# Nanobody design against a Bacillaceae peptidoglycan hydrolase-like protein

Target sequence: MILRHGDRGKNVEQLQEDLLTLGENLPNYGADGHFGDETEAAVRSFQSRHNLHVDGVVGPETFGQIERLLAADEELYRVQVGAFSTRENAETIEEQLKNDGYDTYIVKG

Starting nanobody sequence: QVQLQESGGGLVQAGGSLRLSCAASGNIYLIYRLGWYRQAPGKEREFVAAIRRSGSTGYADSVKGRFTISRDNAKNTVYLQMNSLKPEDTAVYYCASGYGQYWGQGTQVTVSS

Folding the sequences together gives this model.
């Protein structure tokens, strides 16, 4: 399941609250539970800022990044395997690690 | 790649209690937020409760004060304690991750009057 323009409900409201927490803007309607143009623009802005595929749709890549950022400063033991100046170089290593059976994420920081 | 396995559903009399469990596995960030949705026959699936690994919770107004969500982070298992059950709580309860991005097959809860 993905969240997209036209969706409504509590899960949309929760997404909107999380986007506000992460520094996006919903100036006209806020977290009203309706995935409209304002929410789509916020999702696209979030995706662009975090070097995700910019499609305005909240699928696994986008919601995984949202949760990772909300988990910052949490009690998690993380192993960082490198730091790279381009996403392409990081993705090359990520692909190799995923092929070896590791679950990985790329962080821009 | 998220797997969600619900358990704990059943038949209970009104005013009674039931505890649902959901064992989650998969990428830690994709199961960071776990929760429950429910669907009664002929109705749309509705949000019930969610909890993040941090302990932050959210509840639907219809269950606030009666249901408590909790989780065991070491086991990646989330629990829904349902008290003061009413016949209108009768539904299939689904464990879900994220904003409903992944979900299990559901467990039936039936509250008799």
């Amino acid at each position: 399941m993905i969240l997209r323009h036209g969706d409504r409900g509590k899960n949309v409201e929760q997404l909107q609250e999380d986007l506000l927490t992460l520094g996006e803007n919903l100036p006209n309607y806020g977290a009203d539970g309706h995935f409209g143009d304002e929410t789509e623009a916020a999702v696209r802005s979030f995706q662009s800022r975090h070097n995700l595929h910019v499609d305005g749709v909240v699928g696994p890549e986008t919601f995984g990044q949202i949760e990772r950022l909300l988990a910052a400063d949490e009690e998690l033991y993380r192993v960082q395997v490198g730091a790279f100046s381009t996403r392409e170089n990081a993705e090359t290593i990520e692909e190799q690690l995923k092929n070896d059976g590791y679950d990985t994420y790329i962080v821009k920081g | 790649q998220v797997q969600l396995q619900e358990s704990g559903g059943g038949l209970v009399q009104a005013g009674g209690s039931l505890r649902l469990s959901c064992a989650a596995s998969g990428n830690i960030y994709l199961i960071y937020r776990l929760g429950w949705y429910r669907q009664a026959p002929g109705k749309e699936r509705e949000f019930v409760a969610a909890i993040r690994r941090s302990g932050s919770t959210g509840y639907a107004d219809s269950v606030k004060g009666r249901f408590t969500i909790s989780r065991d982070n070491a086991k990646n298992t989330v629990y829904l304690q349902m008290n003061s059950l009413k016949p209108e709580d009768t539904a299939v309860y689904y464990c879900a991750s994220g904003y409903g991005q992944y979900w299990g097959q559901g467990t039936q809860v039936t509250v008799s009057s």

The target is a peptidoglycan hydrolase-like protein with a peptidoglycan-binding domain. The site is mostly helical, running along target K10 to D18 and P60 to A71, with M1 and E74 in loops. It mixes acidic, polar and hydrophobic side chains. Numbering is sequential along each chain, not by an antibody scheme.

Every structure and binding effect described here is computed, not measured. Each candidate is built from and compared with the incumbent, the best design so far. The first incumbent is the starting nanobody, which has no reliably predicted binding position.

## Y29L and G100R

With Y29L in CDR1 and G100R in CDR3, the candidate underperforms in silico. It trades an aromatic ring for a branched aliphatic group and puts a long, positive side chain where there was none. Neither design docks reliably, so contacts cannot explain the result.

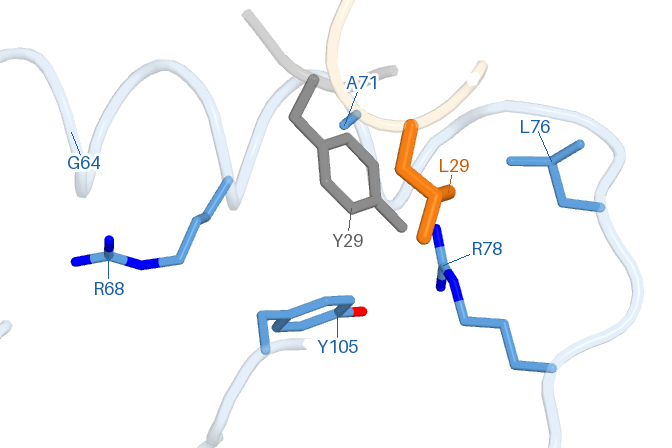
Y29L near target G64, R68 and A71, with the old side chain in gray, the new one in orange and target residues in blue. Each close-up shows one of several predicted models, with close polar atoms joined by dashes; the text goes by what most predictions agree on, which may be fewer bonds.

## Y29S, R33H and G98A

Combining Y29S and R33H in CDR1 with G98A in CDR3 is computed to be unfavorable. Two large side chains shrink, while a flexible glycine gains a methyl group. The placement stays uncertain, and no single change can be blamed.

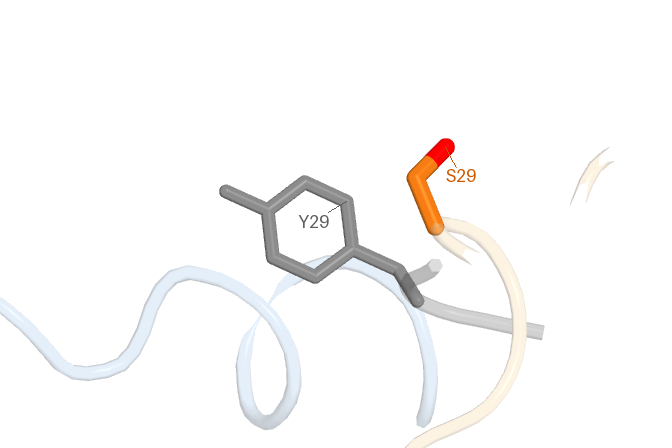
Y29S, with the old binder superposed on the new pose and no target residue close enough to draw.

## L30M and R52P

L30M in CDR1 and R52P in CDR2 give what is expected to be a weaker binder. Methionine keeps position 30 hydrophobic, whereas proline removes a positive charge and constrains the backbone. There is no dependable interface in which to weigh these effects.

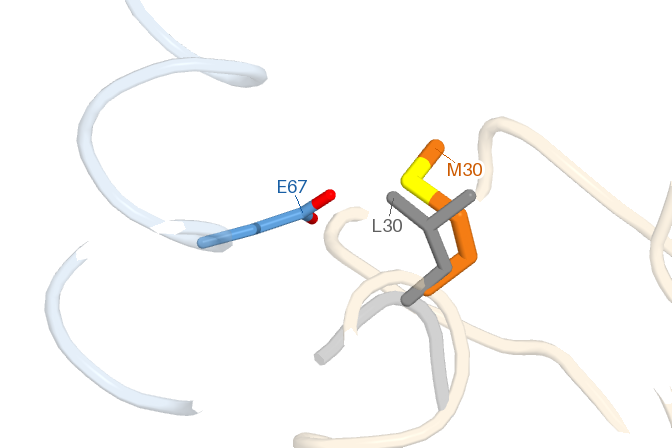
L30M near target E67, with the old binder superposed on the new pose.

## R33D, R53A and Y99H

The candidate carrying R33D in CDR1, R53A in CDR2 and Y99H in CDR3 underperforms in silico. Losing both arginines and adding an aspartate may suit an acidic site poorly. With the pose unresolved, that inference rests on composition alone.

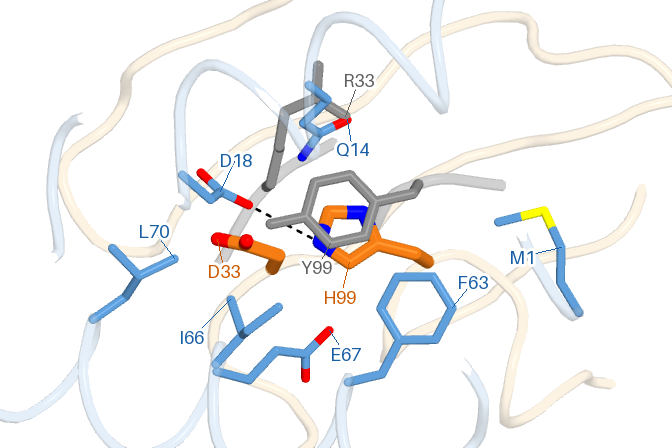
Y99H and R33D among target residues including Q14, D18, F63 and E67.

## L30S, S54R and Q101L

Together, L30S in CDR1, S54R in CDR2 and Q101L in CDR3 are computed to be unfavorable. CDR1 loses a hydrophobic side chain, CDR3 gains one, and CDR2 becomes more positive. No trustworthy contacts emerge to explain the decline.

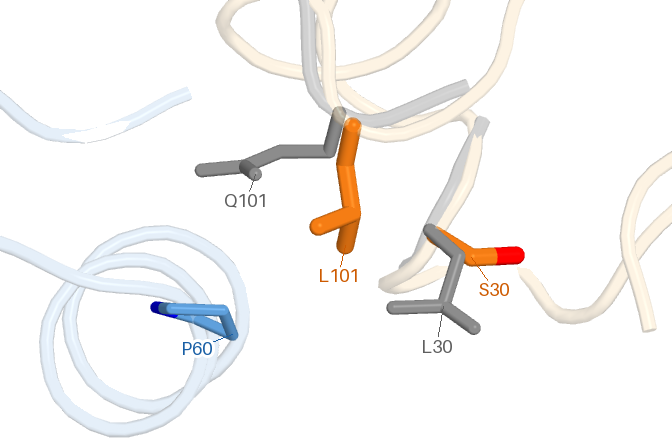
Q101L and L30S with target P60, the old binder superposed on the new pose.

## G98A

G98A alone, in CDR3, is expected to make a weaker binder. The loop may need glycine's small size or backbone freedom here, though the complex is too uncertain to show either.

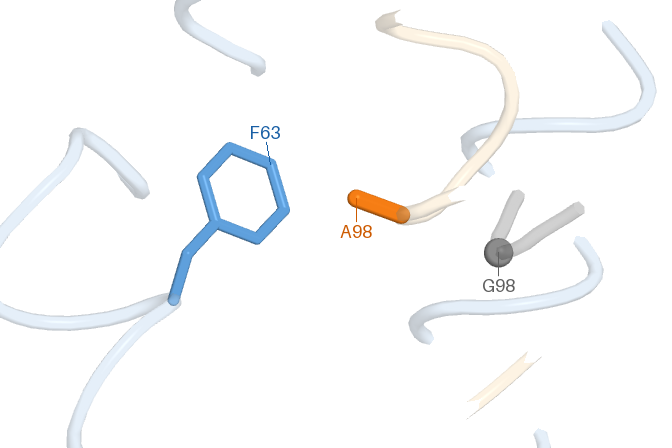
G98A near target F63.

## Y102F

Y102F, at the end of CDR3, is computed to be roughly neutral. Removing the hydroxyl while keeping the ring leaves the docking unresolved. The starting nanobody remains the incumbent.

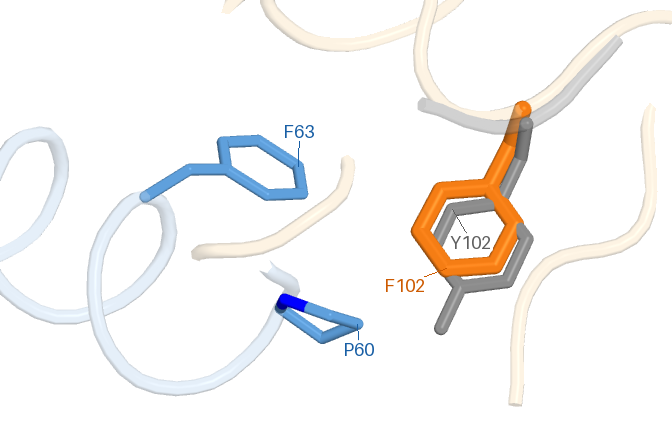
Y102F near target P60 and F63.

## Y29D and R33T

The CDR1 pair Y29D and R33T underperforms in silico. The binder again becomes more negative, which could be a handicap against target carboxylates, but there is no settled pose to confirm it.

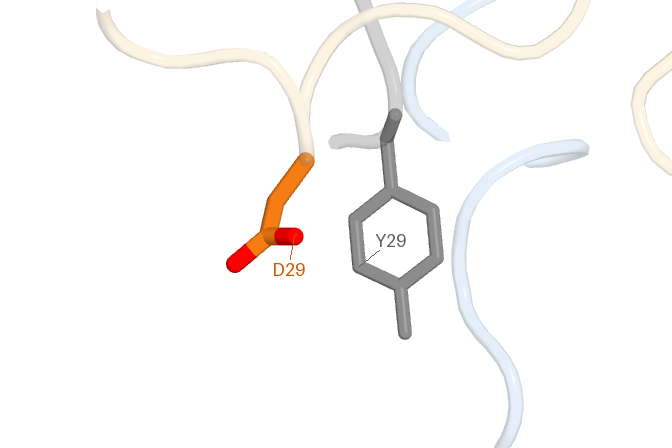
Y29D, with the old binder superposed on the new pose and no target residue within drawing range.

## Y29S and Q101L

Pairing Y29S in CDR1 with Q101L in CDR3 yields a candidate that outperforms in silico and becomes the incumbent. A well-defined pose appears for the first time. Binder L101 rests against target F63, G64 and E67, while binder S29 only grazes target A71.

Leucine plausibly suits the exposed phenylalanine and neighboring glycine better than polar glutamine does, and serine may relieve crowding. Neither change is tested alone, so they share the credit. Both appeared earlier in unfavorable combinations, which shows how much the accompanying changes matter.

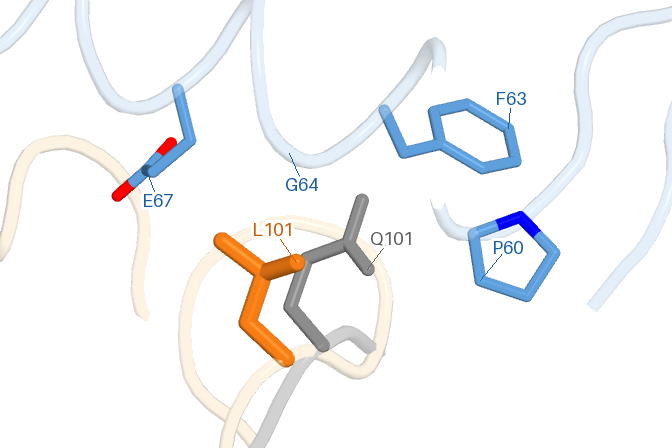
Q101L against target P60, F63, G64 and E67, with the old binder superposed on the new pose.

## S29Y and G98F

Restoring tyrosine with S29Y and adding G98F in CDR3 is computed to be unfavorable. In the incumbent, binder S29 and G98 lightly brush target A71 and E67, respectively. With aromatic rings at both positions, the defined pose is lost. Crowding is a reasonable inference, and it agrees with the earlier result for G98A.

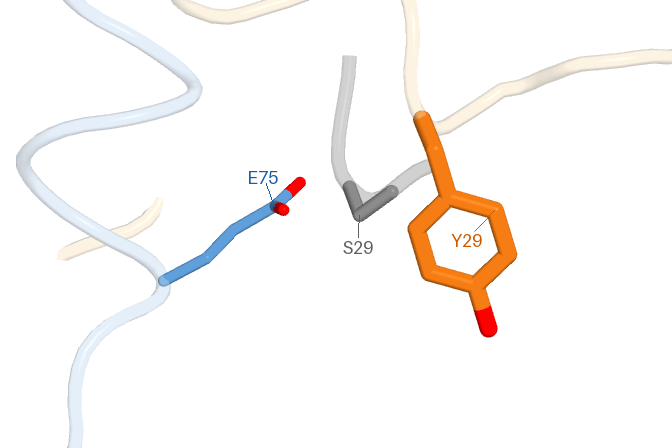
S29Y near target E75.

## L30I, R33Y and Y99M

L30I and R33Y in CDR1, with Y99M in CDR3, are expected to make a much weaker binder. The incumbent's L30 only skims target E67, but its R33 hydrogen-bonds to target N11 and Q14 and has a backbone hydrogen bond with E67. Binder Y99 lies against target Q14, L15 and F63, hydrogen-bonding to D18 and to the backbone of Q14 and L15.

The candidate no longer docks reliably. Methionine offers neither tyrosine's ring nor its hydroxyl, a likely cost, although the changes at 30 and 33 may contribute.

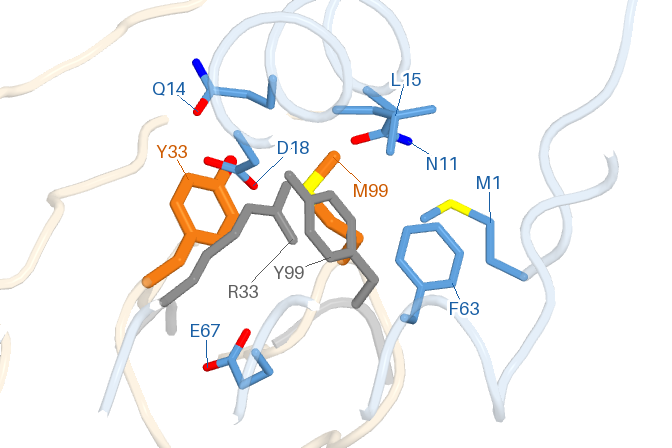
Y99M and R33Y among target residues including N11, Q14, L15, D18 and F63.

## G58N

G58N in CDR2 is computed to be favorable and is carried forward. Glycine hardly reaches target Q14, whereas asparagine settles against it. Binder framework residue F47 also shifts its contact from target N11 to Q14. The short amide probably helps by filling space beside a polar target side chain.

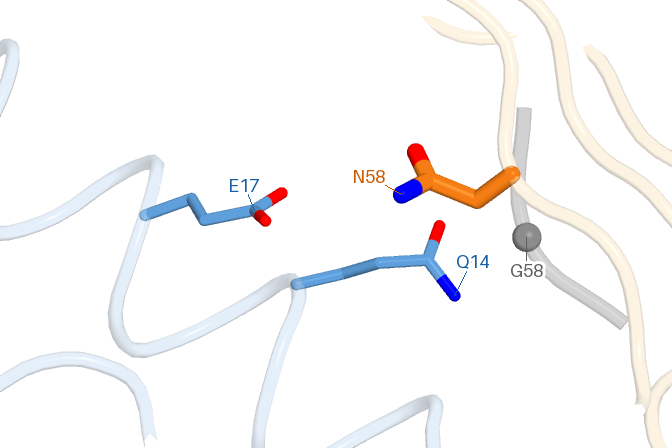
G58N near target Q14 and E17.

## N58Q, Y59E and Y99T

With N58Q and Y59E in CDR2 and Y99T in CDR3, the candidate underperforms in silico by a wide margin. In the incumbent, binder N58 meets target Q14, and binder Y59 has only marginal contact with target K10. Binder Y99 covers target M1, Q14 and F63 while keeping its hydrogen bonds.

After the changes, no reliable pose remains. Threonine has a hydroxyl but is probably too short to span the same surface. As before, the loss of Y99 is a suspect but is not isolated.

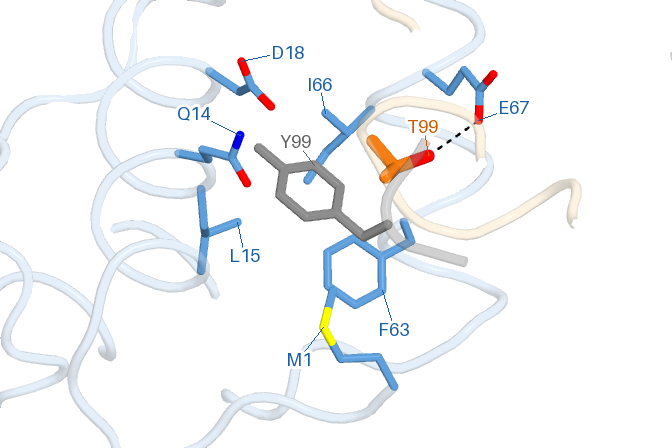
Y99T among target residues including M1, Q14, L15, D18 and F63.

## R33H

R33H alone, in CDR1, is expected to give a stronger binder, and this candidate takes over as incumbent. Arginine hydrogen-bonds to target Q14. Histidine instead nestles against target Q14 and E67 and hydrogen-bonds to D18 and E67, retaining the backbone hydrogen bond with E67.

Binder L30 now leans on target E67 and binder G98 gains a backbone hydrogen bond with it, while binder F47 and N58 lose their hold on target Q14. The compact, polar ring seems to fit between the target's acids better than the long arginine. The earlier unfavorable candidate containing R33H also carried G98A and lacked L101 and N58.

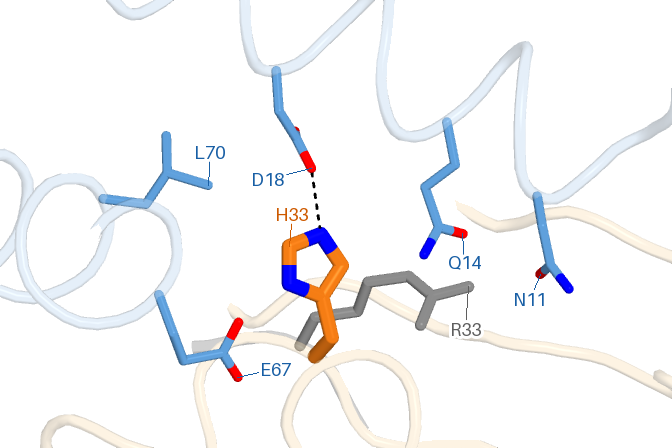
R33H with target N11, Q14, D18, E67 and L70.

## L30F, Y32F and R53Y

L30F and Y32F in CDR1, with R53Y in CDR2, are computed to be strongly unfavorable. The incumbent's L30 contacts target E67, and its R53 contacts target E74. Its Y32 stretches across target E67, L70, A71 and E74, with a backbone hydrogen bond to E67.

The candidate's placement becomes uncertain. Extra bulk at 30, the missing hydroxyl at 32 and the lost positive charge near target E74 are all possible causes.

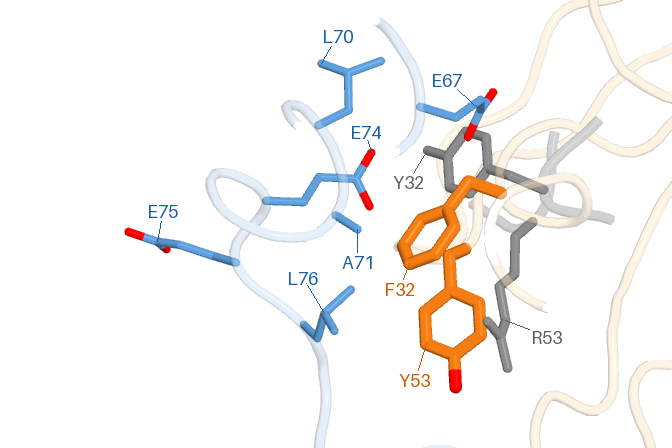
Y32F and R53Y near target residues including E67, L70, A71 and E74.

## I28S, S54K and Y59E

I28S in CDR1, with S54K and Y59E in CDR2, outperforms in silico and is kept. The faint contacts of binder I28 with target E75 and binder S54 with target E74 disappear, and neither replacement has a lasting partner. Binder E59, like the tyrosine, only grazes target K10.

Elsewhere, binder N58 returns to target Q14 and hydrogen-bonds to E17, and binder Y99 reaches target I66. Binder G98 loses its backbone hydrogen bond with target E67, and Y99 loses its bond to the target Q14 backbone. The benefit may be indirect, since the changed residues' own contacts do not explain it.

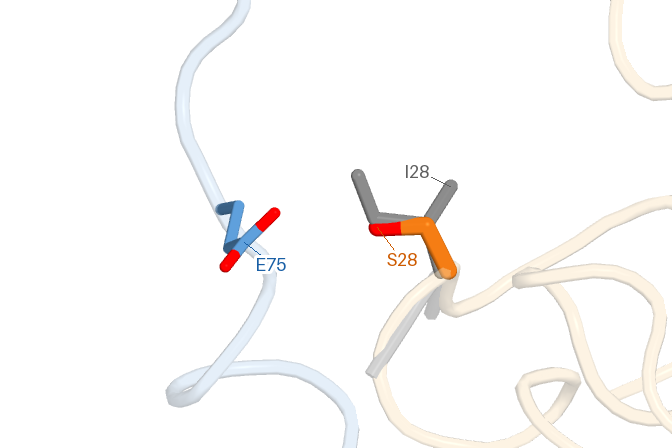
I28S near target E75.

## The resulting design

The best design carries I28S, Y29S, R33H, S54K, G58N, Y59E and Q101L. It is expected to be a much stronger binder than the start, and its interface is predicted with confidence.

Final sequence: QVQLQESGGGLVQAGGSLRLSCAASGNSSLIYHLGWYRQAPGKEREFVAAIRRKGSTNEADSVKGRFTISRDNAKNTVYLQMNSLKPEDTAVYYCASGYGLYWGQGTQVTVSS

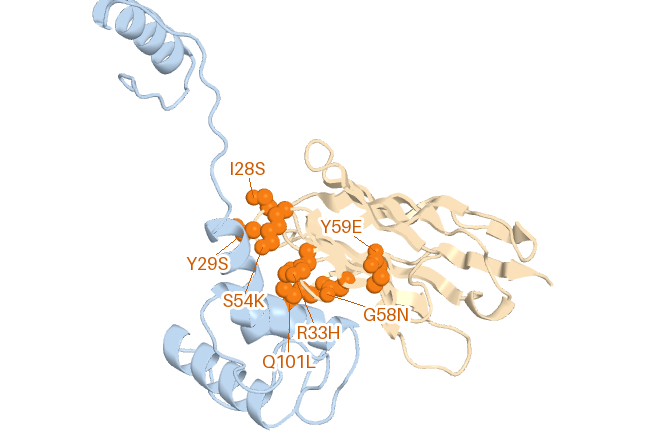
The whole final complex, with the target pale blue, the binder pale orange and side chains that differ from the start as orange spheres.

## What this target wants from a binder

The predictions favor hydrophobic cover around target F63. Binder L101 lies on target P60 and F63, while binder Y99 spans target Q14, L15, F63 and I66 and hydrogen-bonds to D18. In CDR1, they favor a compact hydrogen-bonding ring, H33, between target D18 and E67. Binder L30 flanks target E67, and the aromatic Y32 extends over target L70 and A71.

Polar and charged partners complete the modelled interface. The short amide of binder N58 meets target Q14 and E17. Binder R52 forms salt bridges with target E17 and D18, and binder R53 forms one with target E74. In the framework, binder Y37 contacts target M1, binder F47 contacts target K10 and N11, and binder D61 pairs with K10. Binder K64 also sits near that lysine, a possible repulsion left untested.

The predictions argue against enlarging binder G98. They also caution against replacing Y99, removing R52 or R53, or adding bulk at 29 and 30, though that evidence comes only from combined changes.